The surface this binder covers on the bacterial ribonuclease VapC is mostly helical. Leucine, phenylalanine and alanine side chains form a nonpolar patch, bordered by arginines and a short acidic loop.

The target sequence: MRAIDTNVVVRFLTGDDPVQAQASRAVIAAGDIFIATTVLLETEWVLRSGYGFEASRIGAAMRALAGLAGVTVEEPMVLARALDWHEAGMDFADALHLSKTTGCEVFLTFDRRLAKAAEALAPIKVESP

The starting binder: MKFDPKKALEFIEKLEKDGNKSAKLFEQSLRIFAENGGKFDPEKMKEVYKQFPDKPVLMYAQQILFHLILNGVPPTTLEELKEYFKELIKQ

This is the structural model for those sequences.
């Protein structure tokens, strides 16, 4: 498999920079592509903070990317859970962090907004330290 | 440099004139996306995508779909898609 970085993902998704977008299409068209969870985390931030796209649209784009033939994501079930919680209103980084806690008894955080969202959405206990 | 709506419009127009199989497949992918409430269905899309005879054409069609997803635009036909890009060019 061939790993791609955040910029290749972003150019493919947005079409921004026609030369790099075309190169990104060619890379992904050849198939056998691997995308790390950390690359997906950074991709969400770039699309939200750098391009100003709405959360629901970013989530939909990442689902579609992960569903393409020839693309393998590092942790498909972690991503699927995180995208579900993100669609329901959770910040994507928080959703990913929570989704990776399979087998943990509790997630400790100072973030009351996250704790409230997780209580409604996630099966893991979320508590203040 | 941002996504180029003029180039996308030219691509669609050329596709309709030259490669009617690819134009039908692209329009089918738009309908599948719209019928699934604007969510990507990987199994249905895979069946359409594997039928494309020209891989560079497929990949640019997919990039147009990602543009539509990111911007929340749900066209169901190539005519609607052309109107969308014509409107973007006016801006």
């Amino acid at each position: 498999m061939r790993a791609i970085d955040t910029n290749v993902v972003v150019r493919f998704l947005t079409g921004d920079d026609p030369v790099q977008a075309q190169a990104s299409r060619a890379v992904i068209a050849a198939g056998d592509i691997f995308i790390a969870t950390t690359v997906l985390l950074e991709t969400e931030w770039v699309l939200r903070s750098g391009y100003g796209f709405e959360a629901s649209r970013i989530g939909a784009a990442m689902r579609a990317l992960a569903g393409l033939a020839g693309v393998t994501v590092e942790e498909p079930m972690v991503l699927a859970r995180a995208l579900d919680w993100h669609e329901a209103g959770m910040d994507f980084a928080d959703a990913l962090h929570l989704s990776k806690t399979t087998g943990c008894e509790v997630f400790l955080t100072f973030d009351r907004r996250l704790a409230k969202a997780a209580e409604a959405l996630a099966p893991i206990k979320v508590e203040s330290p | 440099m941002k996504f180029d709506p003029k180039k996308a419009l030219e691509f669609i127009e050329k596709l309709e004139k030259d490669g009617n199989k690819s134009a039908k497949l692209f329009e089918q992918s738009l309908r599948i996306f719209a019928e699934n409430g604007g969510k990507f269905d990987p199994e249905k899309m895979k069946e359409v995508y594997k039928q494309f005879p020209d891989k560079p054409v497929l990949m640019y069609a997919q990039q147009i779909l990602f543009h539509l997803i990111l911007n929340g635009v749900p066209p169901t036909t190539l005519e609607e898609l052309k109107e969308y890009f014509k409107e973007l060019i006016k801006q």

Every structure and every effect on binding here comes from a prediction model, so each is a plausible guess and none is a measurement.

We begin with K2R+T76K. The binder's K2 makes a backbone hydrogen bond to the target's D16, while T76 has no lasting contact. Is this an improvement or a regression? A predicted improvement, and both replacements are kept. R2 retains the bond and also lies against the target's Y51, plausibly because arginine's flat, charged tip suits an aromatic ring. K76 stays off the interface, though we cannot separate its effect.

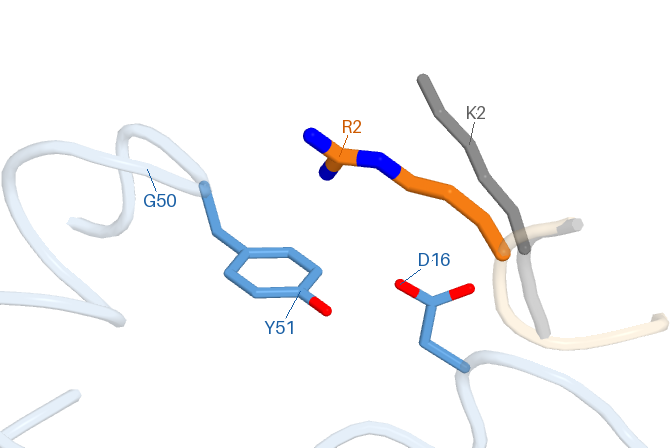
K2R near the target's D16, G50 and Y51, with the old side chain gray, the new one orange and target residues blue. Here and below, any dashes link polar atoms that lie close in one sampled model; the text counts only contacts that most of the models share.

Now take R2Y+K55R+F66W+I69K. R2 meets the target's D16 and Y51, and K55 bonds to its A29 backbone. On the binder's fourth helix, F66 nestles among the target's F12, L13, A61, A64, L65 and L68, with I69 against A60 and A61. Stronger binder, weaker binder, or no change? Much weaker, by prediction, and the binder cannot be placed reliably. A larger ring and a new charge may both fit the nonpolar patch poorly, but no replacement is isolated.

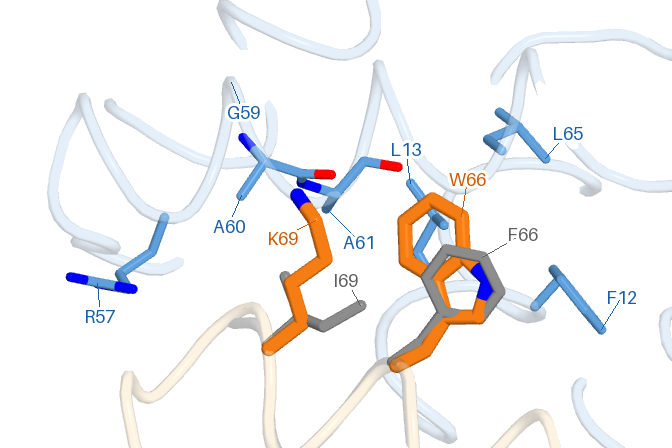
F66W and I69K overlaid on the earlier pose, near the target's F12, L13, A60, A61 and L65.

In R2D+G38E, the same R2 changes along with G38, which only grazes the target's R57. Does binding respond? It seems to: predicted binding weakens sharply. E38 gains a salt bridge to the target's R57 and a hydrogen bond to S56, but D2 touches only D16, and the binder's M1 and K39 lose their bonds to the target's D17 and E87. Setting one acid beside another may cost more than the new bridge repays.

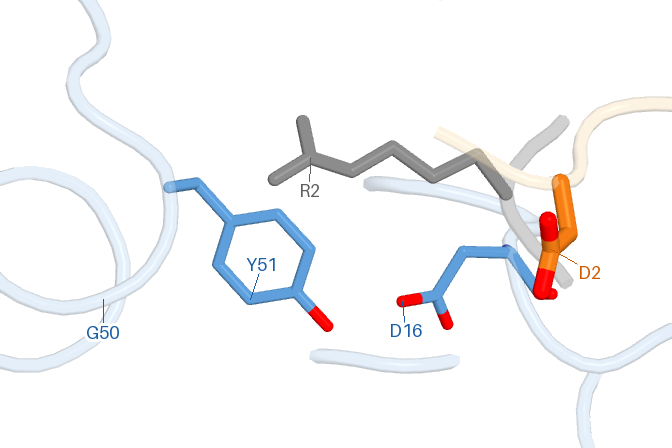
R2D near the target's D16, G50 and Y51.

Consider F3I, where the binder's phenylalanine just brushes the target's T14, G15 and D16. Gain, loss, or wash? A predicted gain, which we carry forward. I3 forms a backbone-to-backbone hydrogen bond with the target's T14, and R2 trades its D16 bond for one to the Y51 backbone, also reaching F53. M1's bond to the target's D17 and K39's bridge to E87 disappear. The smaller, branched side chain may let the binder's opening loop settle more comfortably.

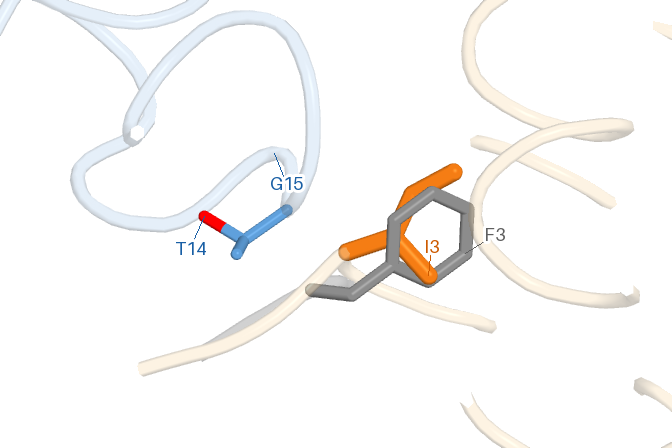
F3I beside the target's T14 and G15.

The binder's M1 now bonds through its backbone to the target's D16. Would M1R bind less well than the best design so far? Yes, less well in the model. R1 forms a salt bridge to the target's D16 and a hydrogen bond to Y51, but sits near the positive R11, and the binder's R2 loses Y51 and F53. In this arrangement, repulsion and a displaced neighbor may outweigh the gains.

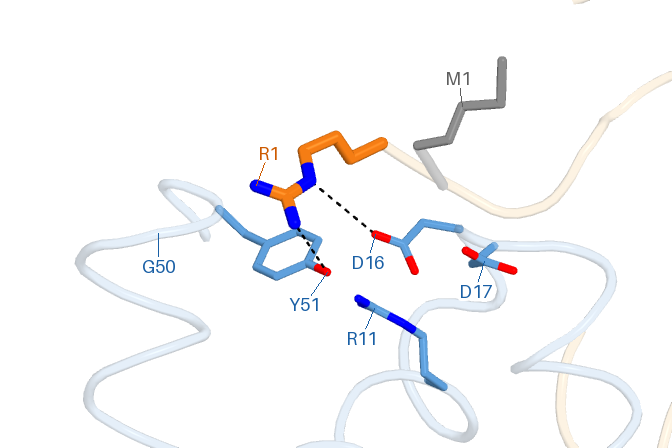
M1R among the target's R11, D16, D17, G50 and Y51.

Next comes R2K+F40P+M59L+Q63K. R2 holds the target's Y51 and F53, F40 covers A64 and L68, and M59 spans F12, R25, I28 and A29. The binder's Q63 hydrogen-bonds to the target's R25 and the backbone of R11 and F12. Improvement or regression? A predicted regression. The binder shifts: K2 and K63 find no stable partners, L59 keeps only the target's A29, and P40 meets A60, R63 and A64. Lysine cannot both donate and accept hydrogen bonds as glutamine does, which may explain part of the loss.

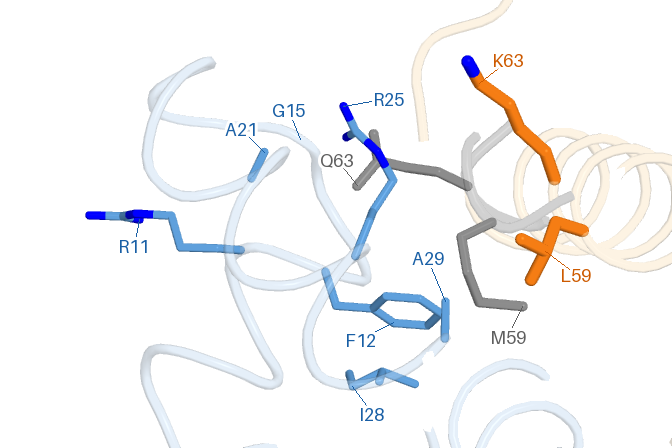
Q63K and M59L near the target's R11, F12, R25, I28 and A29.

With I69S+L70R, we change I69, against the target's A60 and A61, and L70, tucked among its L13, T14, F53 and A61. Does this come out stronger, weaker, or unchanged? Predicted binding is far weaker, with no trustworthy placement. Serine offers little nonpolar surface, and arginine's charge would probably be costly to bury here.

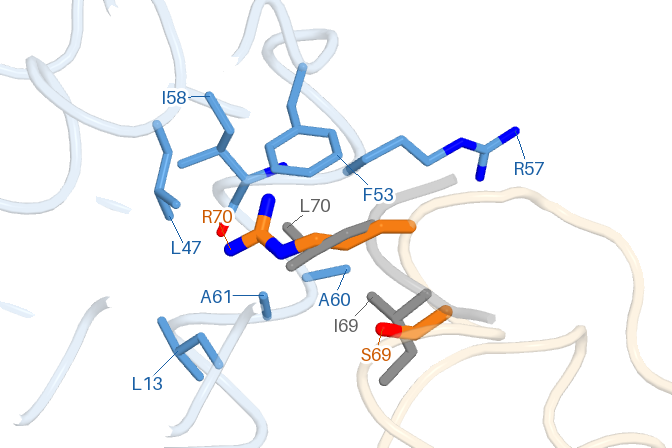
L70R and I69S overlaid on the earlier pose, near the target's L13, F53, A60 and A61.

F40I+L70N replaces the ring covering the target's A64 and L68 and the leucine beside its L13 and F53. Is binding affected? Apparently so: it weakens greatly in the model, which finds no convincing arrangement. Asparagine is close to leucine in size, but its amide needs polar partners that this pocket may lack. F40I could contribute too.

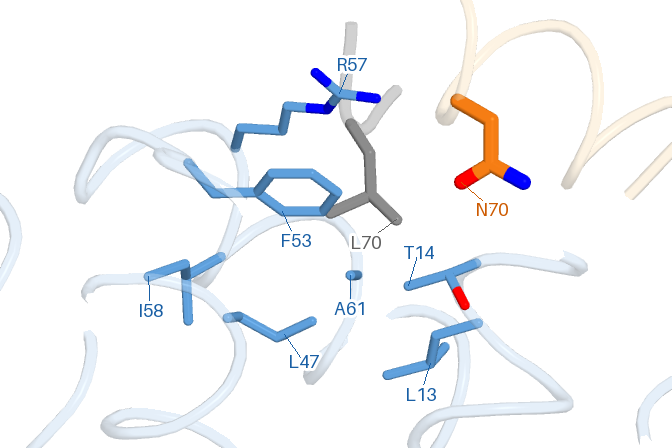
L70N near the target's L13, T14, L47, F53, I58 and A61.

The binder's K46 began against the target's A69 but by now has no consistent contact. Is K46R a gain, a loss, or a wash? A predicted wash, so it is not adopted at this step. R46 hydrogen-bonds to the target's G67 backbone, but an exposed bond may be worth little more than the bonds to water it replaces.

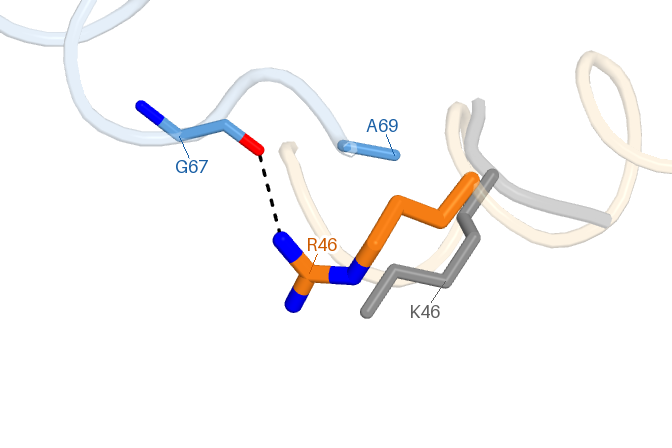
K46R beside the target's G67 and A69.

K39E reverses the charge of a binder lysine now only fleetingly touching the target's E87. Would it bind less well? No, about as well by prediction, and K39 stays. E39 has no regular partner, while the binder's I69 gains a backbone bond to the target's R57. This flexible edge probably lets like charges avoid each other.

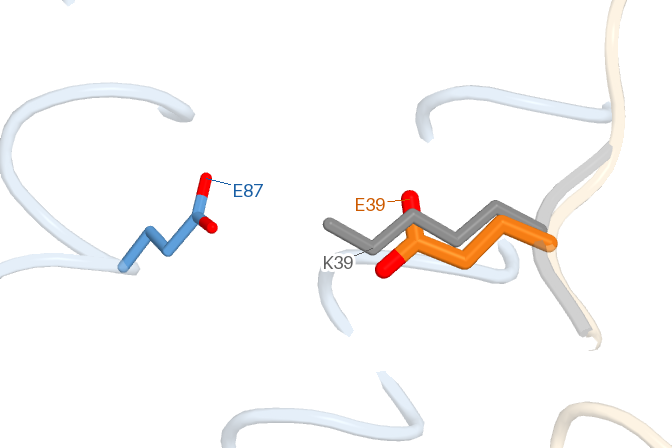
K39E and the target's E87.

What about M59T, shortening the methionine that spans the target's F12, R25, I28 and A29: improvement or regression? Neither; it is predicted to perform on par, and we keep M59. T59 loses the target's F12 but retains the others, and the binder's Q63 now rests against F12. Methionine's full reach seems dispensable.

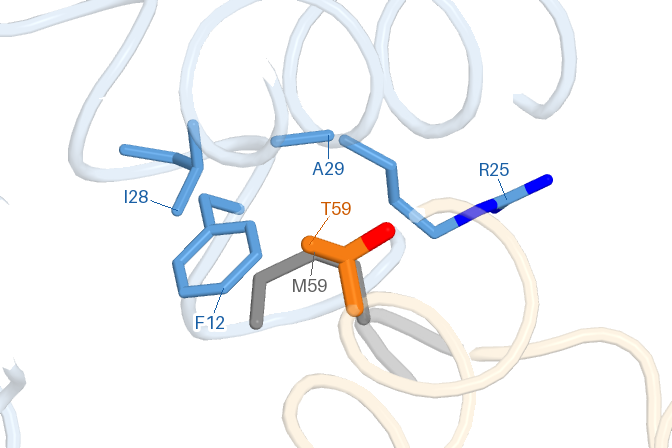
M59T among the target's F12, R25, I28 and A29.

I3M changes the binder residue whose backbone pairs with the target's T14. Stronger, weaker, or no change? Weaker, the model predicts. M3 keeps that bond and touches the target's G15, yet the binder's R2 loses Y51 and F53, and M1 loses a bond to D16. Isoleucine's branching close to the backbone may shape this loop better than either methionine or phenylalanine.

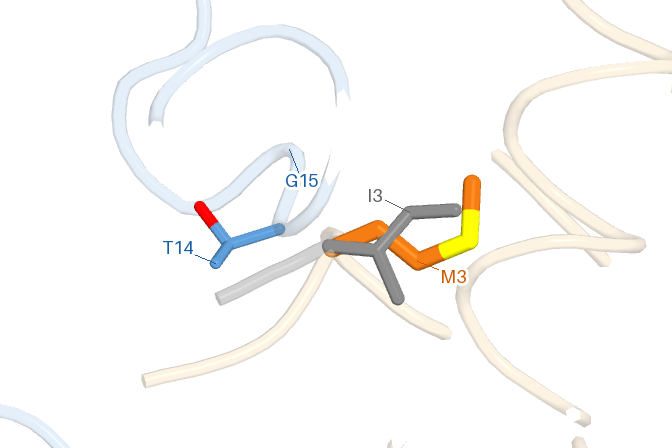
I3M beside the target's T14 and G15.

Now try M1Q+R2H+Y60I+L70S. M1 bonds to the target's D16, R2 meets Y51 and F53, Y60 leans on R25, and L70 sits by L13 and F53. Does this alter binding? It seems to: predicted binding falls steeply, and the binder's position becomes uncertain. A small, polar serine would probably leave the leucine's pocket unfilled, though the other replacements may share the blame.

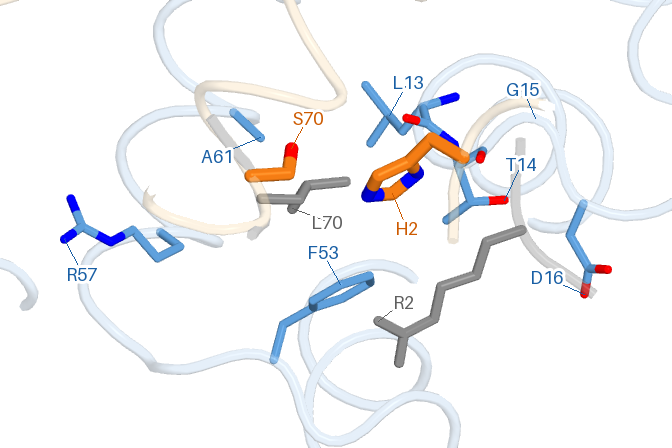
L70S and R2H overlaid on the earlier pose, near the target's L13, T14, D16, F53 and A61.

Y60W+H67Y enlarges the binder's ring against the target's R25 and a histidine that skims its L13. Gain, loss, or wash? A large predicted loss. Neither new ring stays in touch with the target, and the binder's opening loop moves toward the target's L13 and T14, giving up Y51 and F53. The added bulk may prevent the helix from seating as before.

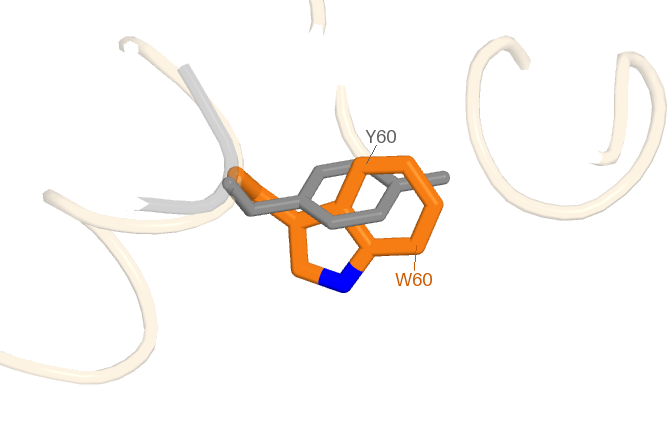
Y60W with the old binder overlaid on the new pose, where no target residue is close enough to draw.

Take L70Q alone, in the pocket lined by the target's L13, T14, F53 and A61. Would it bind less well? Yes, far less well by prediction, with no dependable placement. Here a single polar replacement is enough. Together with the arginine, asparagine and serine variants, it suggests that this pocket needs a nonpolar occupant.

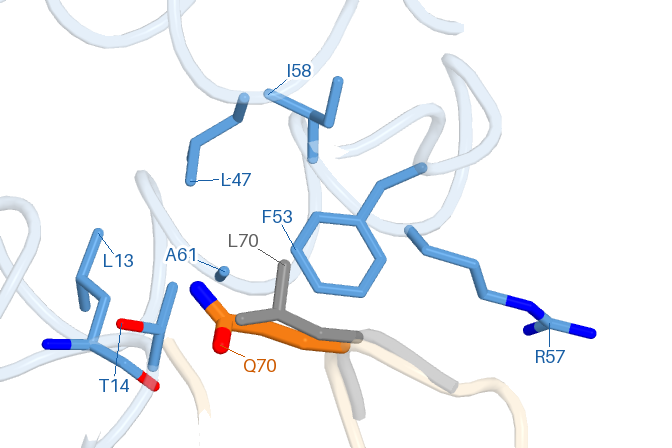
L70Q overlaid on the earlier pose, near the target's L13, T14, L47, F53, I58 and A61.

In M1R+P42N+K46R+M59A, M1 bonds to the target's D16, P42 rests on G67, K46 has no settled partner, and M59 spans F12, R25, I28 and A29. Improvement or regression? A predicted improvement, and all four are kept. R1 lies against the target's Y51, which the binder's R2 releases. R1, N42 and R46 hydrogen-bond to the target backbone at G50, R63 and G67 respectively, while A59 retains R25 and A29. Alone, M1R was unfavorable and K46R neutral, so context seems to matter. Shrinking position 59 may allow a better fit, but no single replacement can take the credit.

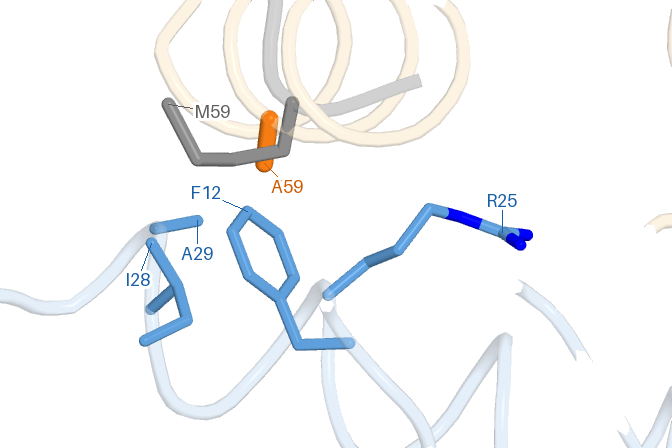
M59A near the target's F12, R25, I28 and A29.

Consider K39R+K55P+Y60L+Q62M. K39 again bridges to the target's E87, K55 touches A29, Y60 leans on R25, and Q62 lightly brushes F12, I28 and L68. Stronger, weaker, or unchanged? Weaker, as modelled. R39, P55 and L60 keep those partners, and M62 settles against the target's F12 and L68. However, the binder's Q63 loses its F12 packing and its bond to the target's A21 backbone, and the binder's K7 approaches the like-charged R25. Those side effects may outweigh the added packing.

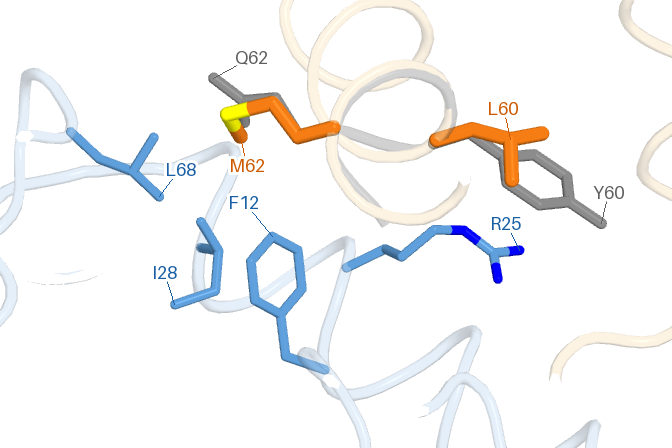
Q62M and Y60L near the target's F12, R25, I28 and L68.

The best design overall carries M1R+K2R+F3I+P42N+K46R+M59A+T76K. It is predicted to bind far better than the start, with a confidently modelled interface.

Its sequence: RRIDPKKALEFIEKLEKDGNKSAKLFEQSLRIFAENGGKFDNEKMREVYKQFPDKPVLAYAQQILFHLILNGVPPKTLEELKEYFKELIKQ

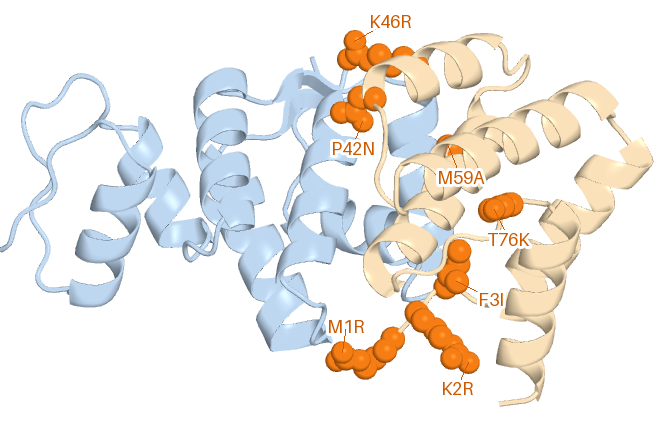
The final complex, with the target pale blue, the binder pale orange and side chains that differ from the start as orange spheres.

So what does this target want? The predictions favor a helix presenting nonpolar F66, I69 and L70 to the patch around the target's F12, L13, F53 and A61. The evidence is clearest for L70, since the others changed only in combinations. Nearby, the binder's Q63 supplies an amide for the target's backbone and R25, Y60 lays a ring against R25, and position 59 can be small.

In the binder's opening loop, the predictions favor isoleucine at position 3, its backbone paired with the target's T14, and an arginine positioned against the target's Y51. At the edges, N42 and R46 offer hydrogen bonds to the target's backbone, while the charge at binder position 39 seems to matter little.

Above all, the predictions argue against polar or charged side chains at binder position 70. More tentatively, they discourage an acid at 2, lysine at 63 and bulkier rings at 60, 66 or 67, as well as any new contact that comes at the expense of its neighbors.